# Side-chain replacements in a minibinder against an Acinetobacter DUF1653 protein

The surface covered by the binder consisted of several β-strands and a neighbouring loop on a DUF1653 domain-containing protein from Acinetobacter. It mixed exposed nonpolar side chains with glutamates and accessible backbone groups. The binder was a helical protein of 74 residues.

Target sequence, possibly one domain of the protein: MIEVSLVEFEQGAEKPLYAHQFETHPRIGEWLVLANDRAYQVLMIVHYESPEAGTVVYVKYLGNILDCIDRLGTGSAF

Starting binder sequence: SREALRAAYEELLRKLQEGAPEAARAAQRYYEAFRAGGLSGEQAIEKFQELAEKNRKYILPIARVLREIHDLMQ

Predicted structure:
């Protein structure tokens, strides 16, 4: 398991989503599905040299994953 | 859980005491105030976010504390 700090960009502010664990390291452009079917897309990854800072993954909220899947099926973005 | 929060807090405190003793004292004040009911969950999150901004070398252990506070508010 890989642990990262997730931060959402929301209306010009950084909103922490706290520490999360994944089986593989998130990569830019990938989708992450968190609690309550909330889907996010990775925008940026910051690797701090300090092991205690770790990796910070910046994301944007896409919506509910089921809605996102429906949009993909219709050819709509996001 | 409050037990998971205590564990995350104790690990954060241990790390801060080694390299950032002023931040350790701040973390202790915030945790004890939250535990005693002097800070709401929202207020505690705000304080630990401020701590993370000022102590970026410790973002991950602080994020663990933030996660546990957030989970208690659910």
């Amino acid at each position: 398991m890989i642990e990262v700090s997730l931060v959402e960009f929301e209306q010009g502010a950084e909103k922490p989503l706290y520490a999360h664990q994944f089986e593989t390291h998130p990569r830019i452009g990938e989708w992450l599905v968190l609690a309550n079917d909330r889907a996010y897309q990775v925008l940026m990854i910051v690797h701090y040299e300090s092991p205690e800072a770790g990796t910070v993954v910046y994301v944007k909220y896409l919506g509910n994953i089921l809605d996102c899947i429906d949009r993909l099926g219709t050819g709509s973005a996001f | 859980s409050r037990e998971a929060l205590r564990a995350a807090y104790e690990e954060l405190l241990r790390k801060l005491q080694e390299g950032a003793p002023e931040a350790a004292r701040a973390a202790q004040r915030y945790y004890e105030a939250f535990r005693a009911g002097g800070l709401s969950g929202e207020q505690a999150i705000e304080k630990f976010q401020e701590l993370a901004e000022k102590n970026r070398k410790y973002i991950l252990p602080i994020a663990r504390v933030l996660r546990e506070i957030h989970d208690l508010m659910q």

Binder helix 4 lay across the strands, helix 3 reached target P16, and helix 1 and the loop preceding helix 4 met the target loop around E52. All structures and effects on binding were computational predictions, not measurements. Each variant was made from, and compared with, the best design up to that point, termed the baseline.

## H70F

H70, in binder helix 4, rested against target Y18. Carrying H70F, the binder was predicted to attach less firmly, and the baseline was retained. The variant could not be placed reliably on the target, so any preference for the smaller, polar histidine ring remained conjecture.

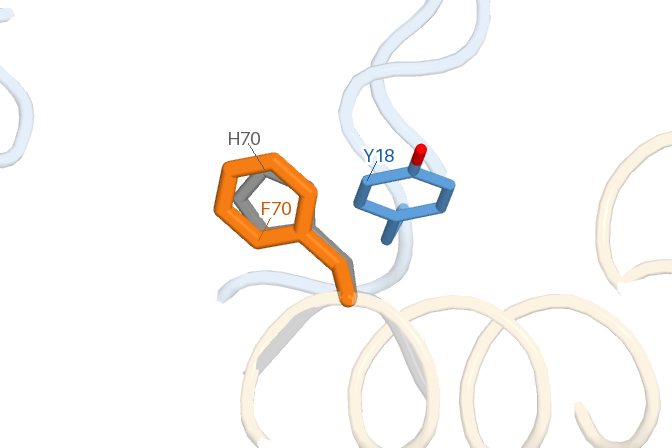
H70F beside target Y18, overlaid on the earlier pose, with the old side chain gray, the new one orange and the target blue. Dashes in these pictures mark polar contacts in a single prediction; only those that persist from model to model count as bonds in the text.

## K57N/Y58A/H70S

Binder loop residue K57 made backbone hydrogen bonds with target S50 and A53, while binder Y58 and H70 touched target E52 and Y18, respectively. When K57N/Y58A/H70S was evaluated, its predicted effect on binding was unfavorable, and it was set aside. No dependable pose emerged. Shortening these side chains may have removed useful packing, but their effects could not be separated.

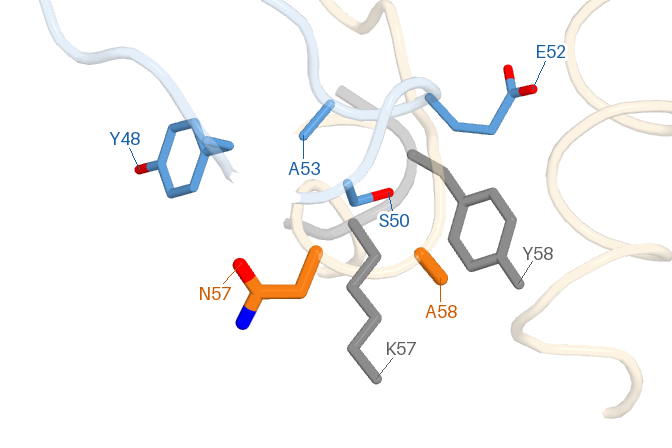
K57N and Y58A overlaid on the earlier pose, with target Y48, S50, E52 and A53.

## K15R/Q49E/P61D

Binder K15 in helix 1 formed a salt bridge with target E52, which binder P61 in helix 4 also touched. Q49, in helix 3, lay against target P16. With K15R/Q49E/P61D on the binder, predicted binding fell below the baseline. The pose was uncertain, although new carboxylates near an acidic surface offered a plausible cause.

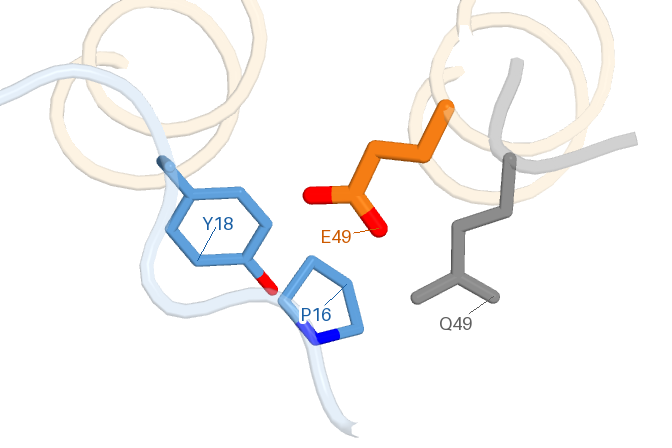
Q49E overlaid on the earlier pose, with target P16 and Y18.

## I59F

I59, at the start of binder helix 4, contacted target Y48, A53 and V56. I59F was annotated as affinity-enhancing in the prediction and became the baseline.

Of those partners, F59 kept only V56 in this model. Helix 3, however, engaged target P16 more fully: binder Q49 hydrogen-bonded to its backbone, and binder A52 and E53 packed against it. The binder loop lost its hydrogen bond to target S50 and its packing on target E52. The larger ring may therefore have helped by reseating the binder.

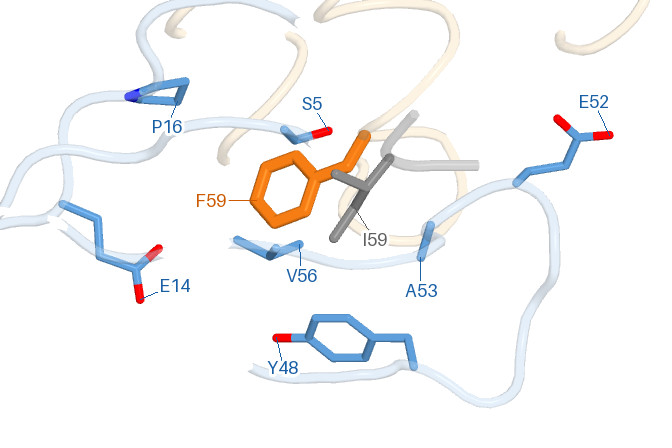
I59F amid target residues including P16, Y48, A53 and V56.

## R56P/K57R/L66I

In the binder loop, R56 formed a salt bridge with target E14 and K57 a backbone hydrogen bond with target A53. L66, in helix 4, covered target L17 and Y18. The set R56P/K57R/L66I was predicted to underperform the baseline and was dropped. Its placement was unresolved. Proline cannot form the salt bridge and β-branched isoleucine suits helices less well than leucine, so either might have contributed.

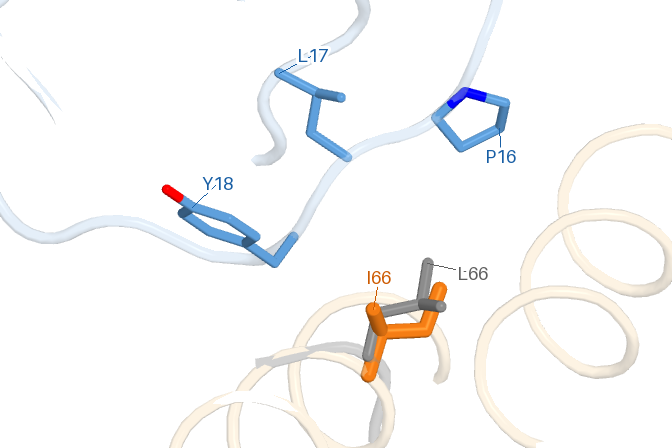
L66I with target P16, L17 and Y18.

## E53L

E53, in binder helix 3, leaned on target P16. With E53L, the binder was expected to attach far more firmly, and the replacement was carried forward. L53 packed against both E14 and P16 of the target. Leucine probably gave the proline ring a better nonpolar partner while removing a negative charge near target E14.

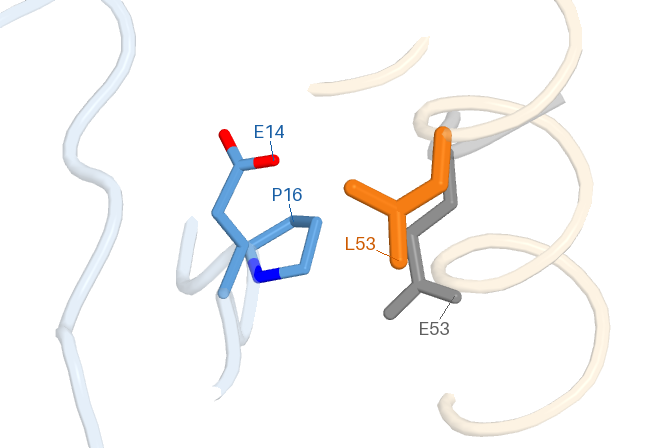
E53L with target E14 and P16.

## K15E/F59V/L66V

Binder K15 paired with target E52, binder F59 now reached target V7, P16 and V56, and binder L66 touched target L17 and Y18. Evaluation of K15E/F59V/L66V gave a strongly unfavorable binding prediction, leaving the baseline unchanged.

E15 placed a like charge beside target E52, V59 packed only on target A53, and V66 lost target L17. Repulsion and reduced nonpolar contact probably outweighed a new hydrogen bond from binder Q49 to the target L17 backbone.

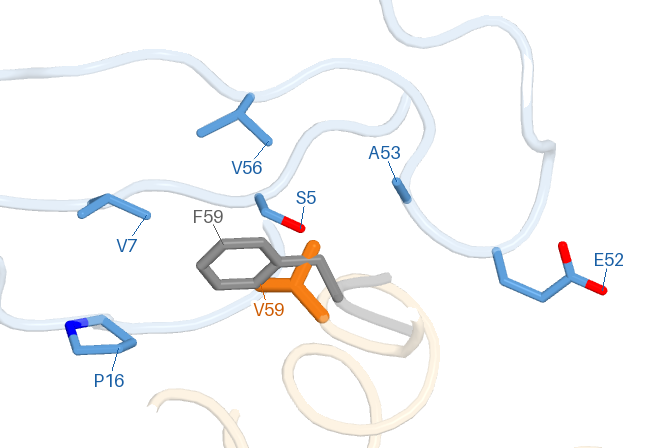
F59V amid target residues including V7, P16, A53 and V56.

## L53F

Binder L53 spanned target E14 and P16. L53F sent predicted binding sharply down, and leucine was kept. The ring merely grazed target E14 and no longer packed on P16, suggesting that this site required a suitable shape as well as hydrophobicity.

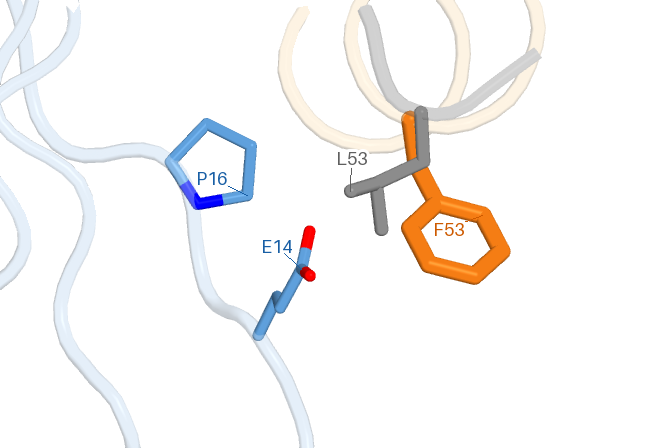
L53F with target E14 and P16.

## Q49Y

Binder Q49 packed against target P16 and hydrogen-bonded to its backbone. The prediction classed Q49Y as strongly affinity-reducing, and it was not adopted. No trustworthy pose was available to explain this, though a rigid phenol would be unlikely to reproduce the geometry of glutamine's amide.

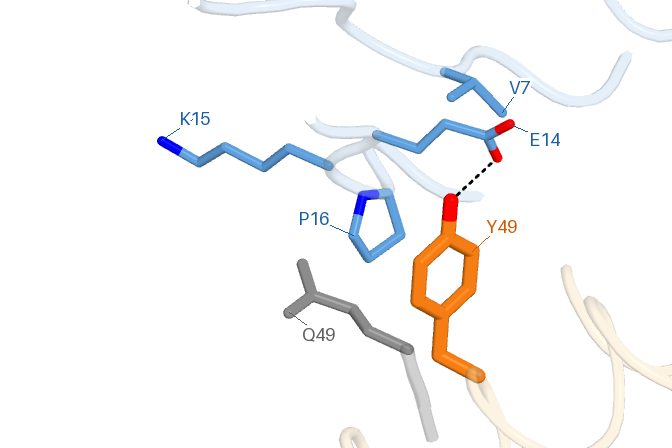
Q49Y with target V7, E14, K15 and P16.

## F59W/L60F/P61Y

At the start of binder helix 4, F59 contacted target V7, P16 and V56, L60 touched target E3, and P61 touched target E52. In predicted binding, F59W/L60F/P61Y stood far below the baseline.

W59 lost target P16 and the backbone hydrogen bond to target E52, and binder K15 stopped packing on that glutamate. New contacts from F60 to target A53 and from binder R67 to target A19 did not compensate. Consecutive bulky rings may have been too much for this junction.

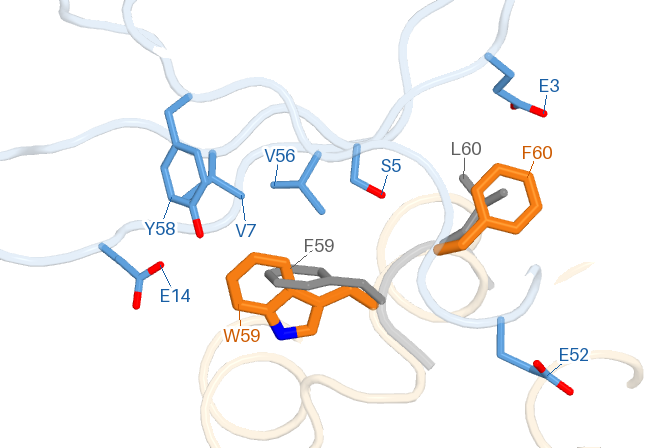
F59W and L60F amid target residues including E3, V7, E52 and V56.

## A63S

A63, in binder helix 4, sat against target S5, Y18 and A19, sharing a backbone hydrogen bond with A19. Bearing A63S, the binder was predicted to hold the target more firmly, and this variant became the baseline.

S63 preserved those contacts and hydrogen-bonded to target S5, which binder F59 now also touched. Serine apparently supplied a polar partner while remaining small enough for close packing.

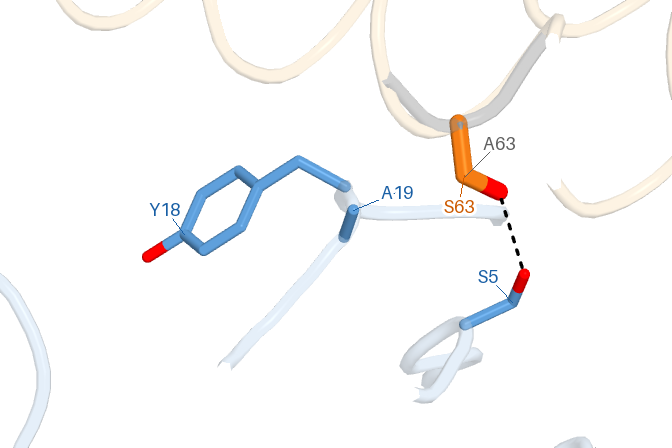
A63S with target S5, Y18 and A19.

## A7R/L53M/L60G

Binder A7, in helix 1, had no persistent target contact. Binder L53 covered target E14 and P16, and binder L60 touched target E3. A7R/L53M/L60G was assessed as unfavorable for predicted binding and was discarded.

R7 found no steady partner, and M53 retained leucine's contacts. G60 kept its backbone bond to target E52 but lost E3, while binder F59 lost target S5, V7 and P16, although binder A52 gained P16. Glycine may have loosened the start of the helix, but it was not tested alone.

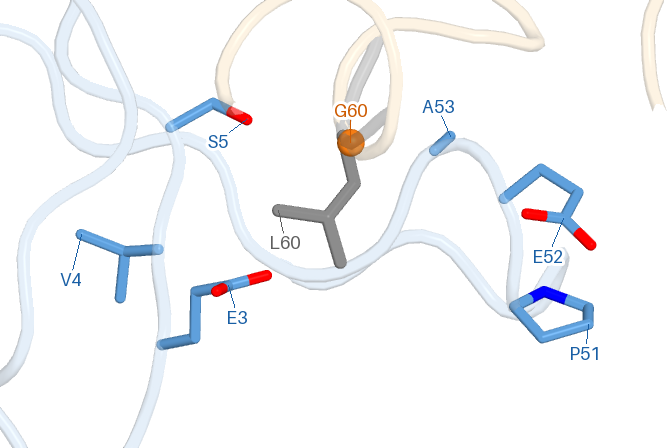
L60G amid target residues including E3, V4, E52 and A53.

## R67K

R67, in binder helix 4, lay against target Y18 and hydrogen-bonded to the target A19 backbone. With R67K, predicted binding was about level with the baseline, which kept arginine. Lysine maintained the packing without the hydrogen bond, implying that this bond contributed little.

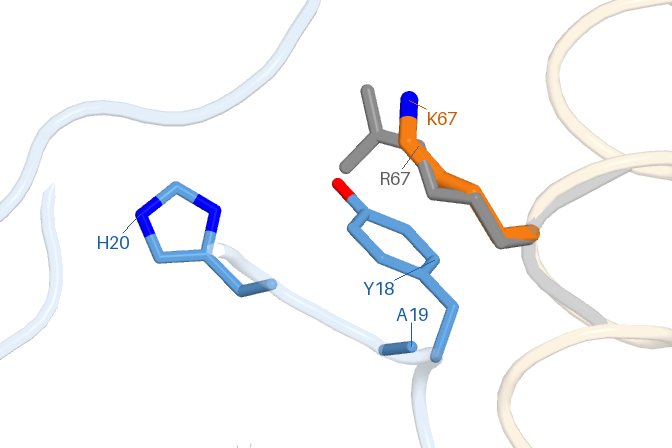
R67K with target Y18, A19 and H20.

## Q49M/L53M/H70T

Binder Q49 bonded to the target P16 backbone, binder L53 met target E14 and P16, and binder H70 met target Y18. Q49M/L53M/H70T was computed to be strongly affinity-reducing and was not retained.

All the new side chains still packed on these partners, and M49 added target K15, but its backbone hydrogen bond was absent. Binder F59 also lost target S5, and binder R67 its bond to target A19. The missing amide was a plausible cause, though not an isolated one.

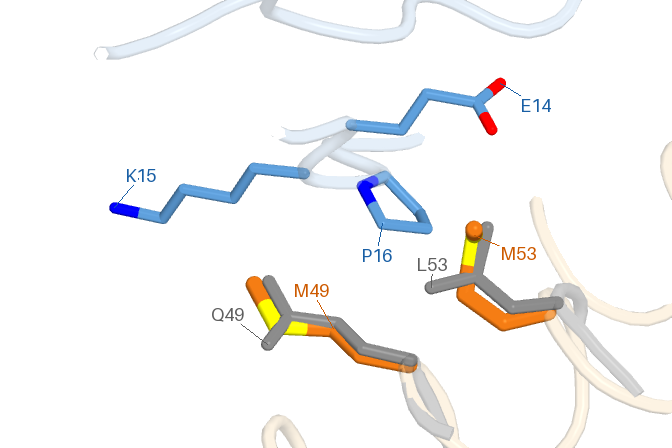
L53M and Q49M with target E14, K15 and P16.

## Q49I

Binder Q49 offered target P16 both packing and a hydrogen bond. Q49I was predicted to underperform the baseline by a wide margin. Isoleucine supplied only the packing, and binder S63 and L66 ceased to pack on target S5 and L17, respectively. Together with the other replacements here, this suggested that a neutral, flexible hydrogen-bond donor helped to position the binder.

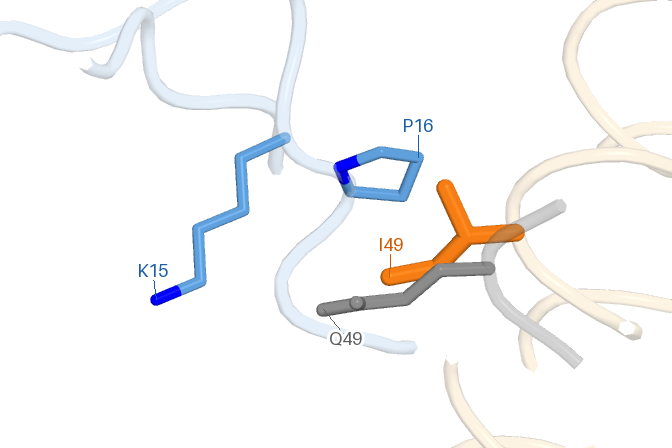
Q49I with target K15 and P16.

## F59H

Binder F59 nestled among target S5, V7, P16, A53 and V56. Carrying F59H, the binder was expected to attach less firmly, so phenylalanine stayed. H59 reached only target S5 and V56, although binder A52 gained contact with target P16. The smaller, more polar ring probably filled this largely nonpolar site less well.

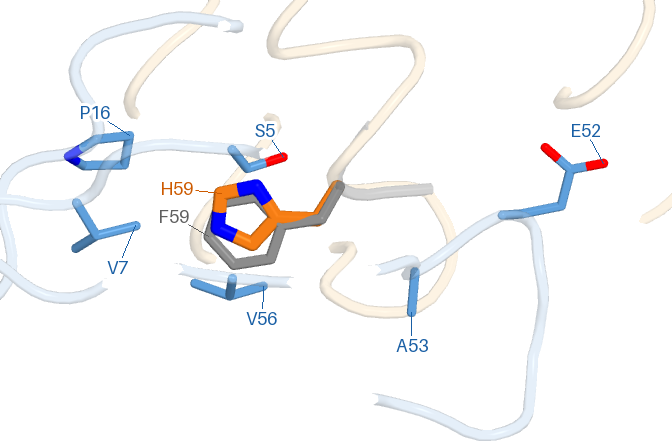
F59H with target S5, V7, P16, E52, A53 and V56.

## Y58F/P61L/E68A

Binder Y58 only brushed target E52, binder P61 packed against it, and E68 in helix 4 had no stable target contact. The computed effect of Y58F/P61L/E68A on binding was favorable, and all three replacements entered the baseline.

F58 and L61 both packed on target E52, and L61 formed a backbone hydrogen bond with it, using an amide hydrogen that proline lacks. Binder L60 gained packing and a backbone bond with target A53, and binder R67 bonded to target H20. Closer backbone pairing and reduced negative charge may both have helped, but no replacement could be credited individually.

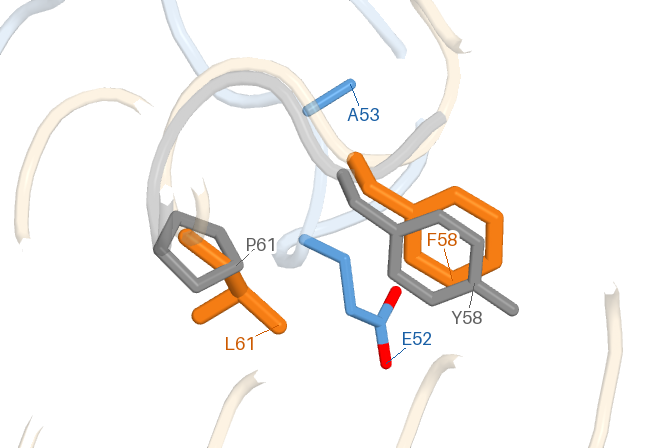
P61L and Y58F with target E52 and A53.

## K57H

Binder loop residue K57 shared a backbone hydrogen bond with target A53. K57H left predicted binding essentially flat, and lysine was retained. H57 kept that bond and added one from its backbone to target S50. Contact through the main chain may explain why the exchange mattered little.

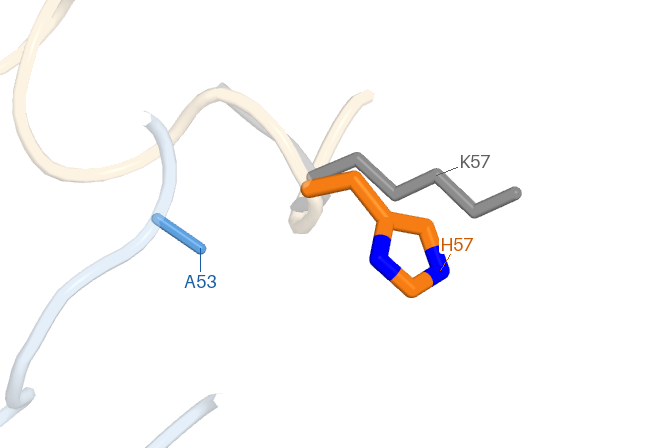
K57H with target A53.

## The resulting design and its interface

The best design carried E53L/Y58F/I59F/P61L/A63S/E68A. Its interface was modelled with confidence, and its predicted binding far exceeded that of the starting design.

Final binder sequence: SREALRAAYEELLRKLQEGAPEAARAAQRYYEAFRAGGLSGEQAIEKFQELALKNRKFFLLISRVLRAIHDLMQ

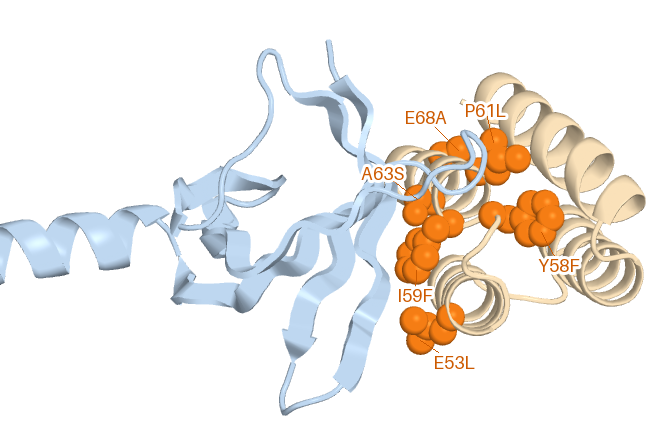
The final complex, with the target pale blue, the binder pale orange and side chains differing from the start as orange spheres.

The predictions favored a closely fitted group of binder side chains around target P16: glutamine at 49 to bond with the backbone, leucine at 53 to cover target E14 and P16, and phenylalanine at 59 to reach target V7 and V56. Along helix 4, they favored a small hydroxyl at 63 facing target S5, with binder L66, R67 and H70 against target Y18. At target E52, the preferred arrangement combined a salt bridge from binder K15, packing from binder F58 and L61, and backbone hydrogen bonds from the start of helix 4. Binder R56 and R64 paired with target E14 and E3, although neither was tested alone.

Histidine at binder position 57 and lysine at 67 were tolerated. Single replacements argued against tyrosine or isoleucine at 49, glutamate or phenylalanine at 53, histidine or isoleucine at 59, and phenylalanine at 70. Less certainly, because the evidence came from combined replacements, the predictions disfavored acidic side chains near target E52, glycine at 60, and a run of bulky aromatics at the start of helix 4.